# Reshaping a nanobody against a DUF3299 domain-containing protein

Our target is a DUF3299 domain-containing protein from Sphingobacteriaceae.

Here is its sequence: MGILICSITAKSQAQHNPNDKVSSFNWDIIDMVMFKKVNDTTVIPVYSESVQRFENRHFQLTGYMIPMKAGMKQTKFMISTLPINQCYFCGKNGNPIMVIVNAKSPVTFTFKTVTVDGILKLDNGNAFYLPPVYLNDAKLIEQ

And here is the starting nanobody, numbered sequentially along the chain: DVQLQASGGGSVQAGGSLRLSCVASQNVSTFLSTGWYRQVPGSQRERVALIIDDDTNYAGSVEGRFTISRDNAKNSIYLQMNNLKPEDSAVYYCRAYLDSYYWGQGTQVTVSS

Structure prediction before any mutation:
């Protein structure tokens, strides 16, 4: 539930495009992650065997960069099934799935999709504020 | 090429049940993922239920009410929908992944108050 609050929700009708959502088998794996609500500020991820078998392996995702810091060069960012300019909270394109990427080298921000390959890590802590799934030591794959 | 044929939609009153069926042209045991999605006009198809291997996951809004299953002998994927609510009204699609995504044609589910 690592929700980035941003101003792109201001014009929801003009910013929604149902065709922008990315799908892949690896995103299906990420979508198998379950969550158990403990209280109003604590949500714990629950990982089935179908997800756990991919932990510590190379894992490739194609999606949209969601910056976590200002600037064009990003070494830690989220990758998402929906672009940053969609309304994440108005429900018209659904809630995006997000994964935190720790890149080996800085990645230049782009509004286009990117493909990253990293080591899948499944965090067991509180997932209320940030997604619990990471791609560590990640590299951008040229497409 | 995989073909999927969804059926079982219809109109029911709230609290009712429906069972959706999806027949595949190939052996469903070979699919890497299978699922049911639903779509309200103007929105993306959203996940309702997903199977990978023997694990299942459900959208929070349907958990406890819907059950996805496979019958390999009949090359079929099912969605049992119980305690239906008006919010469940949508076009329902089955989907399978093998070497790419394959979608069934939609089947309309309408739940009246």
């Amino acid at each position: 539930m690592g929700i980035l609050i941003c101003s792109i929700t201001a014009k929801s009708q003009a910013q929604h495009n149902p065709n922008d959502k990315v799908s892949s088998f690896n995103w299906d794996i990420i979508d198998m992650v379950m969550f158990k609500k403990v209280n109003d500020t604590t949500v714990i991820p629950v990982y089935s065997e179908s997800v756990q078998r991919f932990e510590n392996r190379h894992f490739q995702l194609t999606g949209y960069m969601i910056p976590m810091k200002a600037g064009m060069k990003q070494t830690k960012f989220m990758i998402s099934t929906l672009p940053i300019n969609q309304c994440y909270f108005c429900g018209k394109n659904g809630n995006p799935i997000m994964v935190i990427v720790n890149a080996k080298s800085p990645v230049t921000f782009t509004f286009k999709t990117v493909t990253v390959d990293g080591i899948l890590k499944l965090d067991n802590g509180n997932a209320f504020y940030l997604p619990p799934v990471y791609l560590n030591d990640a590299k951008l794959i040229e497409q | 090429d995989v073909q999927l044929q969804a059926s079982g939609g219809g109109s029911v009153q709230a609290g009712g049940s429906l069972r959706l069926s999806c027949v595949a042209s190939q052996n469903v045991s070979t699919f890497l993922s299978t699922g049911w999605y639903r779509q309200v006009p103007g929105s993306q198809r959203e996940r309702v239920a997903l199977i990978i291997d023997d694990d299942t996951n459900y959208a929070g809004s349907v958990e406890g009410r819907f059950t996805i299953s496979r019958d390999n002998a009949k090359n079929s994927i099912y969605l049992q929908m119980n305690n239906l609510k008006p919010e469940d009204s949508a076009v329902y699609y089955c989907r399978a992944y093998l070497d790419s995504y394959y979608w069934g044609q939609g089947t309309q589910v309408t739940v009246s108050s």

Every structure and binding change we discuss comes from a computational model, and none is an experimental observation.

## 1. L50→W and N57→F

The variant with L50→W and N57→F, both in CDR2, is predicted to bind far worse than the starting design, our baseline. Binder L50 rests against target D28 and M32, while binder N57 hydrogen-bonds to the backbone of target D31, M32 and V33. Phenylalanine cannot make those side-chain bonds, and tryptophan may be too bulky. The model finds no convincing placement for this variant, so both explanations are inferences.

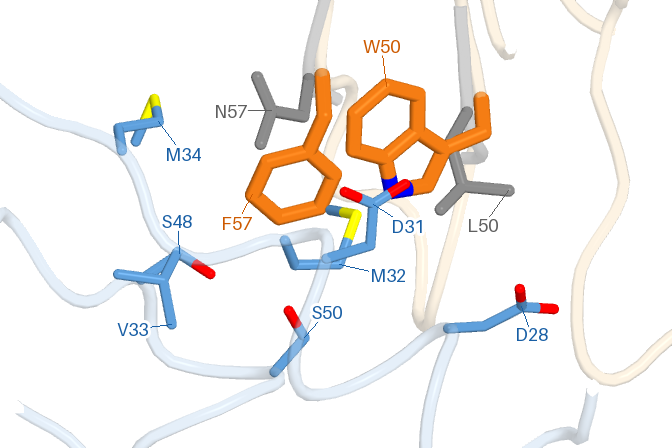
Binder L50→W and N57→F near target D28, D31, M32 and V33, with old side chains gray, new ones orange and target residues blue. Here and below, any dashes link polar atoms that lie close in one sampled model; the text follows the consensus of the predictions, so the two can differ.

## 2. L50→I, T56→I and R95→K

L50→I, T56→I and R95→K against the baseline: far weaker predicted binding. There is no reliable complex to inspect. Isoleucine branches closer to the backbone than leucine, which could spoil the fit against target M32, and binder T56 only grazes the target. In CDR3, binder R95 forms a salt bridge with target D28; lysine keeps the charge but lacks arginine's broad hydrogen-bonding group. We cannot tell which replacement matters.

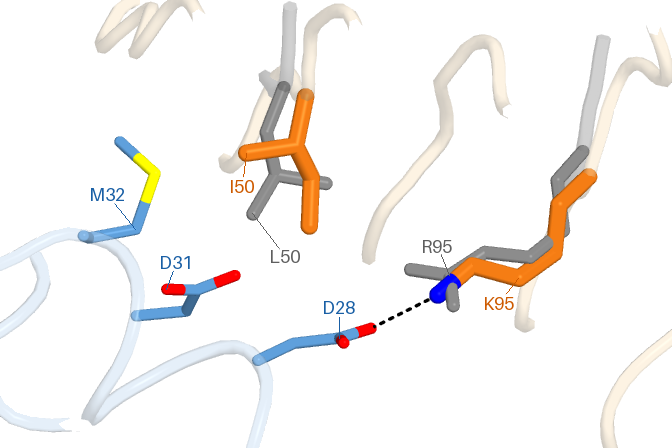
Binder L50→I and R95→K with target D28, D31 and M32.

## 3. T56→V and Y101→W

According to the prediction, the variant with T56→V and Y101→W binds far worse than the baseline. Binder Y101, in CDR3, lies against target S23, S24 and D28, and hydrogen-bonds to D28 and the backbone of S24 and F25. The model cannot settle on a binding mode for the variant. Perhaps tryptophan's double ring is too large, although valine could also disturb CDR2.

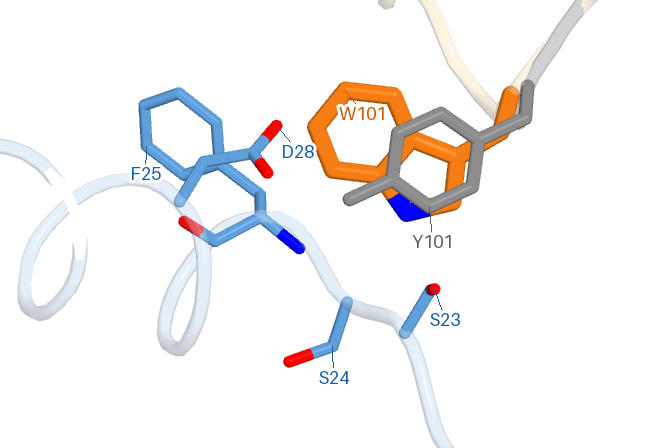
Binder Y101→W beside target S23, S24, F25 and D28.

## 4. T34→S

For T34→S, in CDR1, predicted affinity improves. Neither threonine nor serine keeps up any contact with the target here, so the contacts don't explain the gain. Losing a methyl group might let neighboring binder residues settle differently. We carry S34 forward in the new baseline.

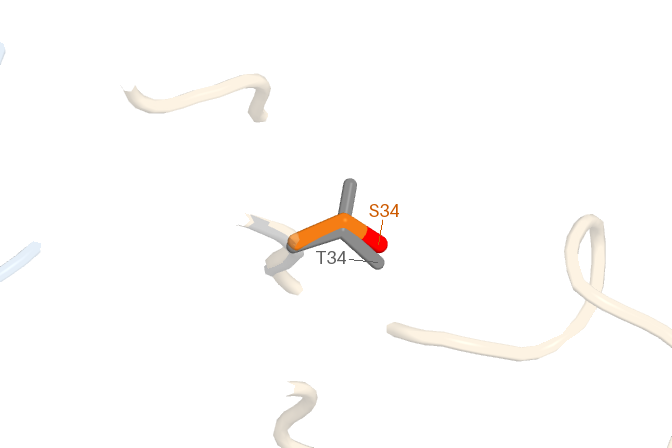
Binder T34→S, with no target residue close enough to draw.

## 5. S33→G

The computed verdict on S33→G, next door in CDR1, is much worse binding. Binder S33 touches target F25 and D28 and hydrogen-bonds to D28. Glycine removes the hydroxyl and makes the backbone more flexible, and the model no longer docks the nanobody with confidence. Since this is a lone replacement, we can infer that this small serine matters.

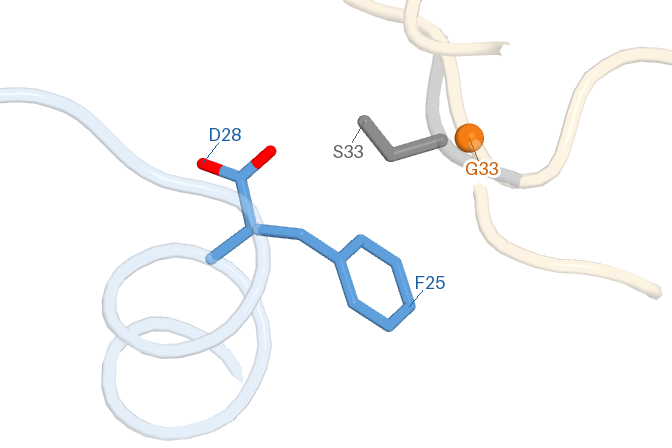
Binder S33→G next to target F25 and D28.

## 6. D55→S

The D55→S variant is expected to bind the target far worse. Binder D55, in CDR2, sits against target S48 and S50, hydrogen-bonding to both and to the backbone of S50. A carboxylate is well suited to accepting several such bonds at once. Serine is shorter and neutral and probably cannot do the same job, though the variant's pose is too uncertain to check.

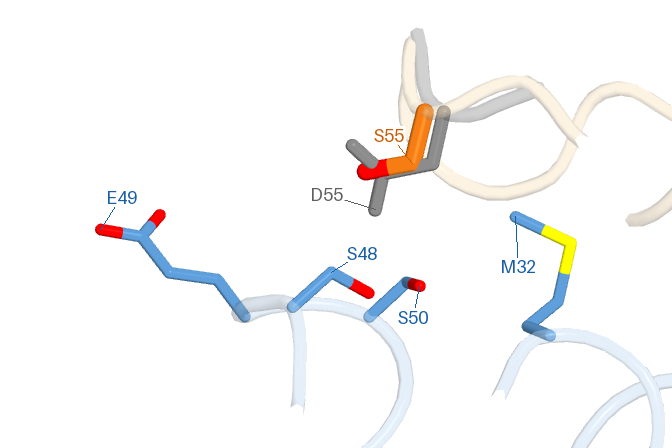
Binder D55→S with target S48, E49 and S50.

## 7. D53→N, D55→I and Y101→R

Set against the baseline, D53→N, D55→I and Y101→R give far weaker modelled binding. Binder D53 forms a salt bridge with target R53, which neutral asparagine cannot preserve. Isoleucine offers the target's serines no side-chain hydrogen bonds, and arginine swaps the ring at binder position 101 for a flexible, charged chain. No dependable pose emerges, and any of the three could be responsible.

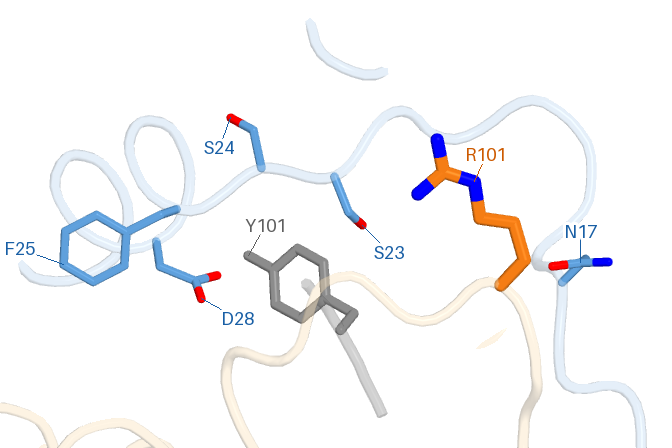
Binder Y101→R near target S23, S24, F25 and D28.

## 8. L32→W, D53→K and N57→F

The prediction has the variant with L32→W, D53→K and N57→F binding far worse than the baseline. Binder L32, in CDR1, makes a hydrophobic contact with target F25, where tryptophan may not fit. Lysine would put a positive charge opposite target R53, and phenylalanine again gives up the backbone hydrogen bonds of binder N57. With the complex unresolved, these remain possibilities.

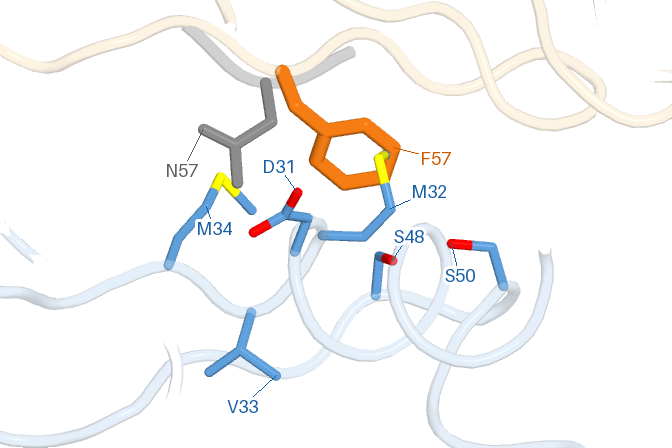
Binder N57→F near target D31, M32, V33 and M34.

## 9. Y97→R

With Y97→R, in CDR3, predicted affinity is severely compromised. Binder Y97 leans on target F25, one aromatic side chain against another. You might expect arginine to suit a surface that includes target D28, yet the model finds no trustworthy arrangement. The likely lesson is that F25 prefers a ring here to a charged chain.

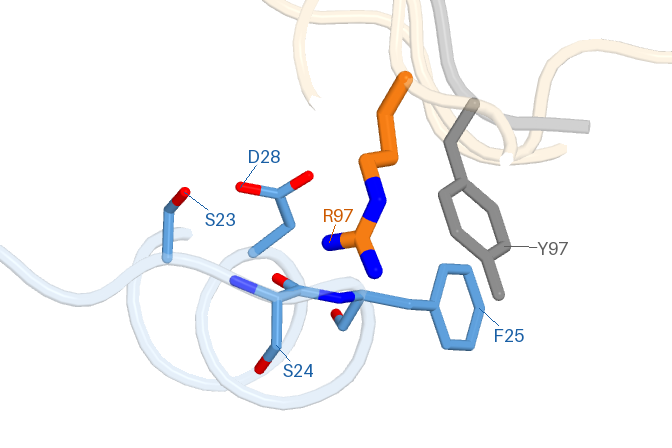
Binder Y97→R with target S23, S24, F25 and D28.

## 10. L32→R, D55→G and N57→E

Our computed verdict on L32→R, D55→G and N57→E is greatly worsened binding. Arginine replaces a hydrophobic partner of target F25, and glycine removes the carboxylate that holds target S48 and S50. Glutamate, unlike asparagine, cannot donate side-chain hydrogen bonds to the target's backbone. The docking is uncertain, and we cannot divide the blame.

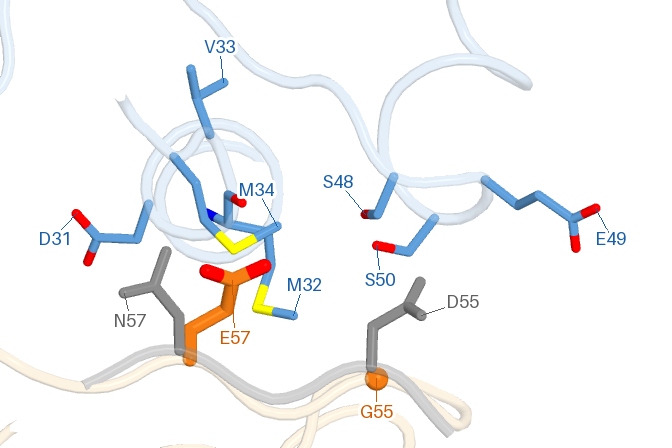
Binder D55→G and N57→E near target D31, M32, S48 and S50.

## 11. R95→E and Y97→W

The variant with R95→E and Y97→W is modelled as binding far worse. Glutamate turns the salt bridge with target D28 into a meeting of two negative charges, a plausible reason why no clear binding mode survives. Tryptophan keeps a ring available for target F25, but we cannot judge it separately.

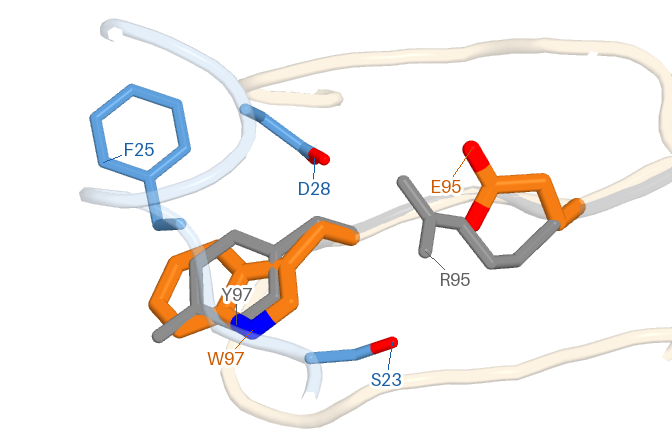
Binder R95→E and Y97→W with target S23, F25 and D28.

## 12. T30→S, D54→S and N57→S

T30→S, D54→S and N57→S versus the baseline: stronger predicted binding. Binder positions 30 and 54 have no lasting target contact before or after. Binder S57 keeps the hydrogen bond to the backbone of target M32, loses those to D31 and V33, and now touches M34 as well as M32.

The neighbors adjust too. Binder L50 trades target D28 for D31, binder I52 reaches target F25, and framework R47 of the binder gains a hydrogen bond to the backbone of target D31. The smaller serine may allow a different seating, but no single replacement can take the credit. All three enter the baseline.

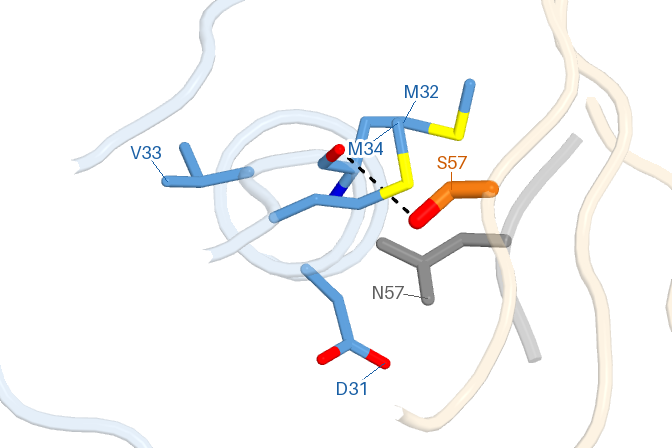
Binder N57→S beside target D31, M32, V33 and M34.

## 13. L32→I and D55→E

According to the model, the variant with L32→I and D55→E binds far worse than the baseline. Both replacements preserve chemical character, yet the pose becomes unreliable. Binder D55 now hydrogen-bonds to target S50 and the backbone of E49 and S50, and glutamate's extra carbon may overshoot those partners. Isoleucine could also fit less well against target F25.

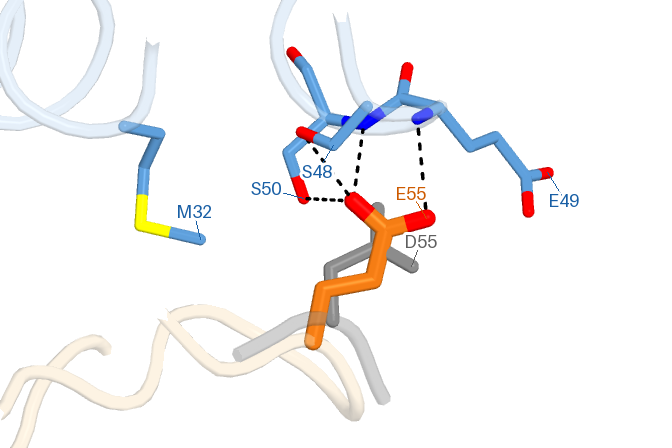
Binder D55→E with target S48, E49 and S50.

## 14. S54→D and S57→N

For S54→D and S57→N, which restore two original residues, predicted affinity falls. Binder N57 recovers its hydrogen bonds to the backbone of target D31 and V33 but loses contact with M34. Binder L50 returns from target D31 to D28, and binder R47 loses its backbone bond to D31. Binder position 54 still stays clear of the target.

Notice that extra hydrogen bonds at one position need not make a better design. Because binder S30 is present on both sides of this comparison, at least one of the other two serines appears to help. We keep both.

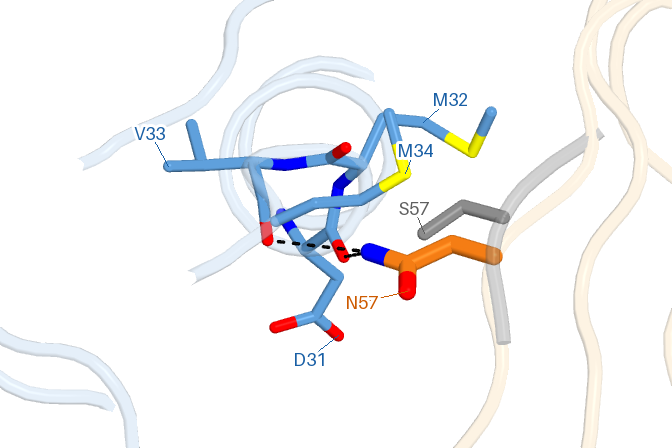
Binder S57→N beside target D31, M32, V33 and M34.

## 15. T56→P and Y101→F

The computed verdict on T56→P and Y101→F is improved binding. Binder F101 still lies against target S23, S24 and D28, but makes none of tyrosine's hydrogen bonds. Binder P56, like threonine, only brushes target M32 and M34. Elsewhere, binder L50 regains target D28 and binder D53 touches target S50, while binder R47 loses its salt bridge and backbone bond to target D31.

Proline may stiffen CDR2 in a useful shape, or phenylalanine may spare the cost of burying a hydroxyl. We cannot separate the two, and both go forward.

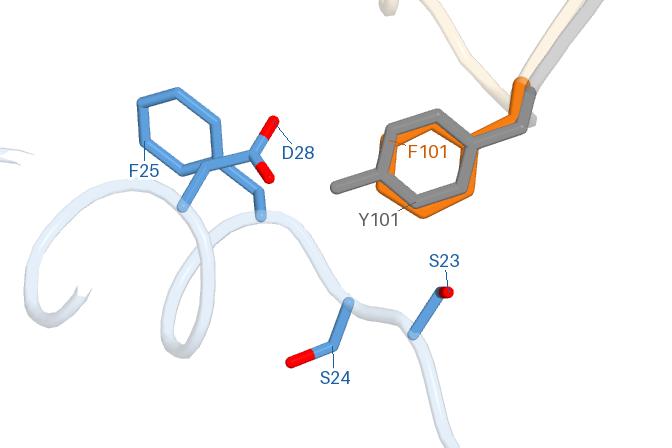
Binder Y101→F beside target S23, S24, F25 and D28.

## What the target wants

That last variant is our best overall, predicted to bind far better than the start, with a confidently modelled interface. It carries T30→S, T34→S, D54→S, T56→P, N57→S and Y101→F.

Here is its sequence: DVQLQASGGGSVQAGGSLRLSCVASQNVSSFLSSGWYRQVPGSQRERVALIIDSDPSYAGSVEGRFTISRDNAKNSIYLQMNNLKPEDSAVYYCRAYLDSFYWGQGTQVTVSS

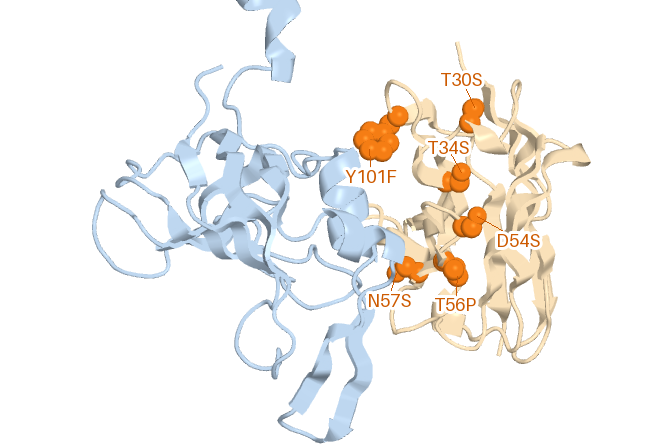
The final complex, with the target pale blue, the binder pale orange and side chains that differ from the start as orange spheres.

The predictions favor hydrophobic cover for the target helix bearing F25 and M32. Binder L32 and Y97 meet F25, binder L50 meets M32, and binder I52 spans both. Binder F101 lays a ring against target S23, S24 and D28, apparently with no need for a hydroxyl.

Around that core, they favor specific polar partners: binder S33 and R95 for target D28, binder D53 for target R53, and binder D55 for target S48 and S50. A small serine at binder position 57 suits target M32 and M34.

The clearest things to avoid are glycine at binder position 33, serine at 55 and arginine at 97, each predicted to be very damaging alone. Bulkier interface residues and reversed charges also fare badly, though only tested in combination. The predicted gains come with small side chains and a proline, largely at or beyond the edge of the interface, while the central contacts stay in place.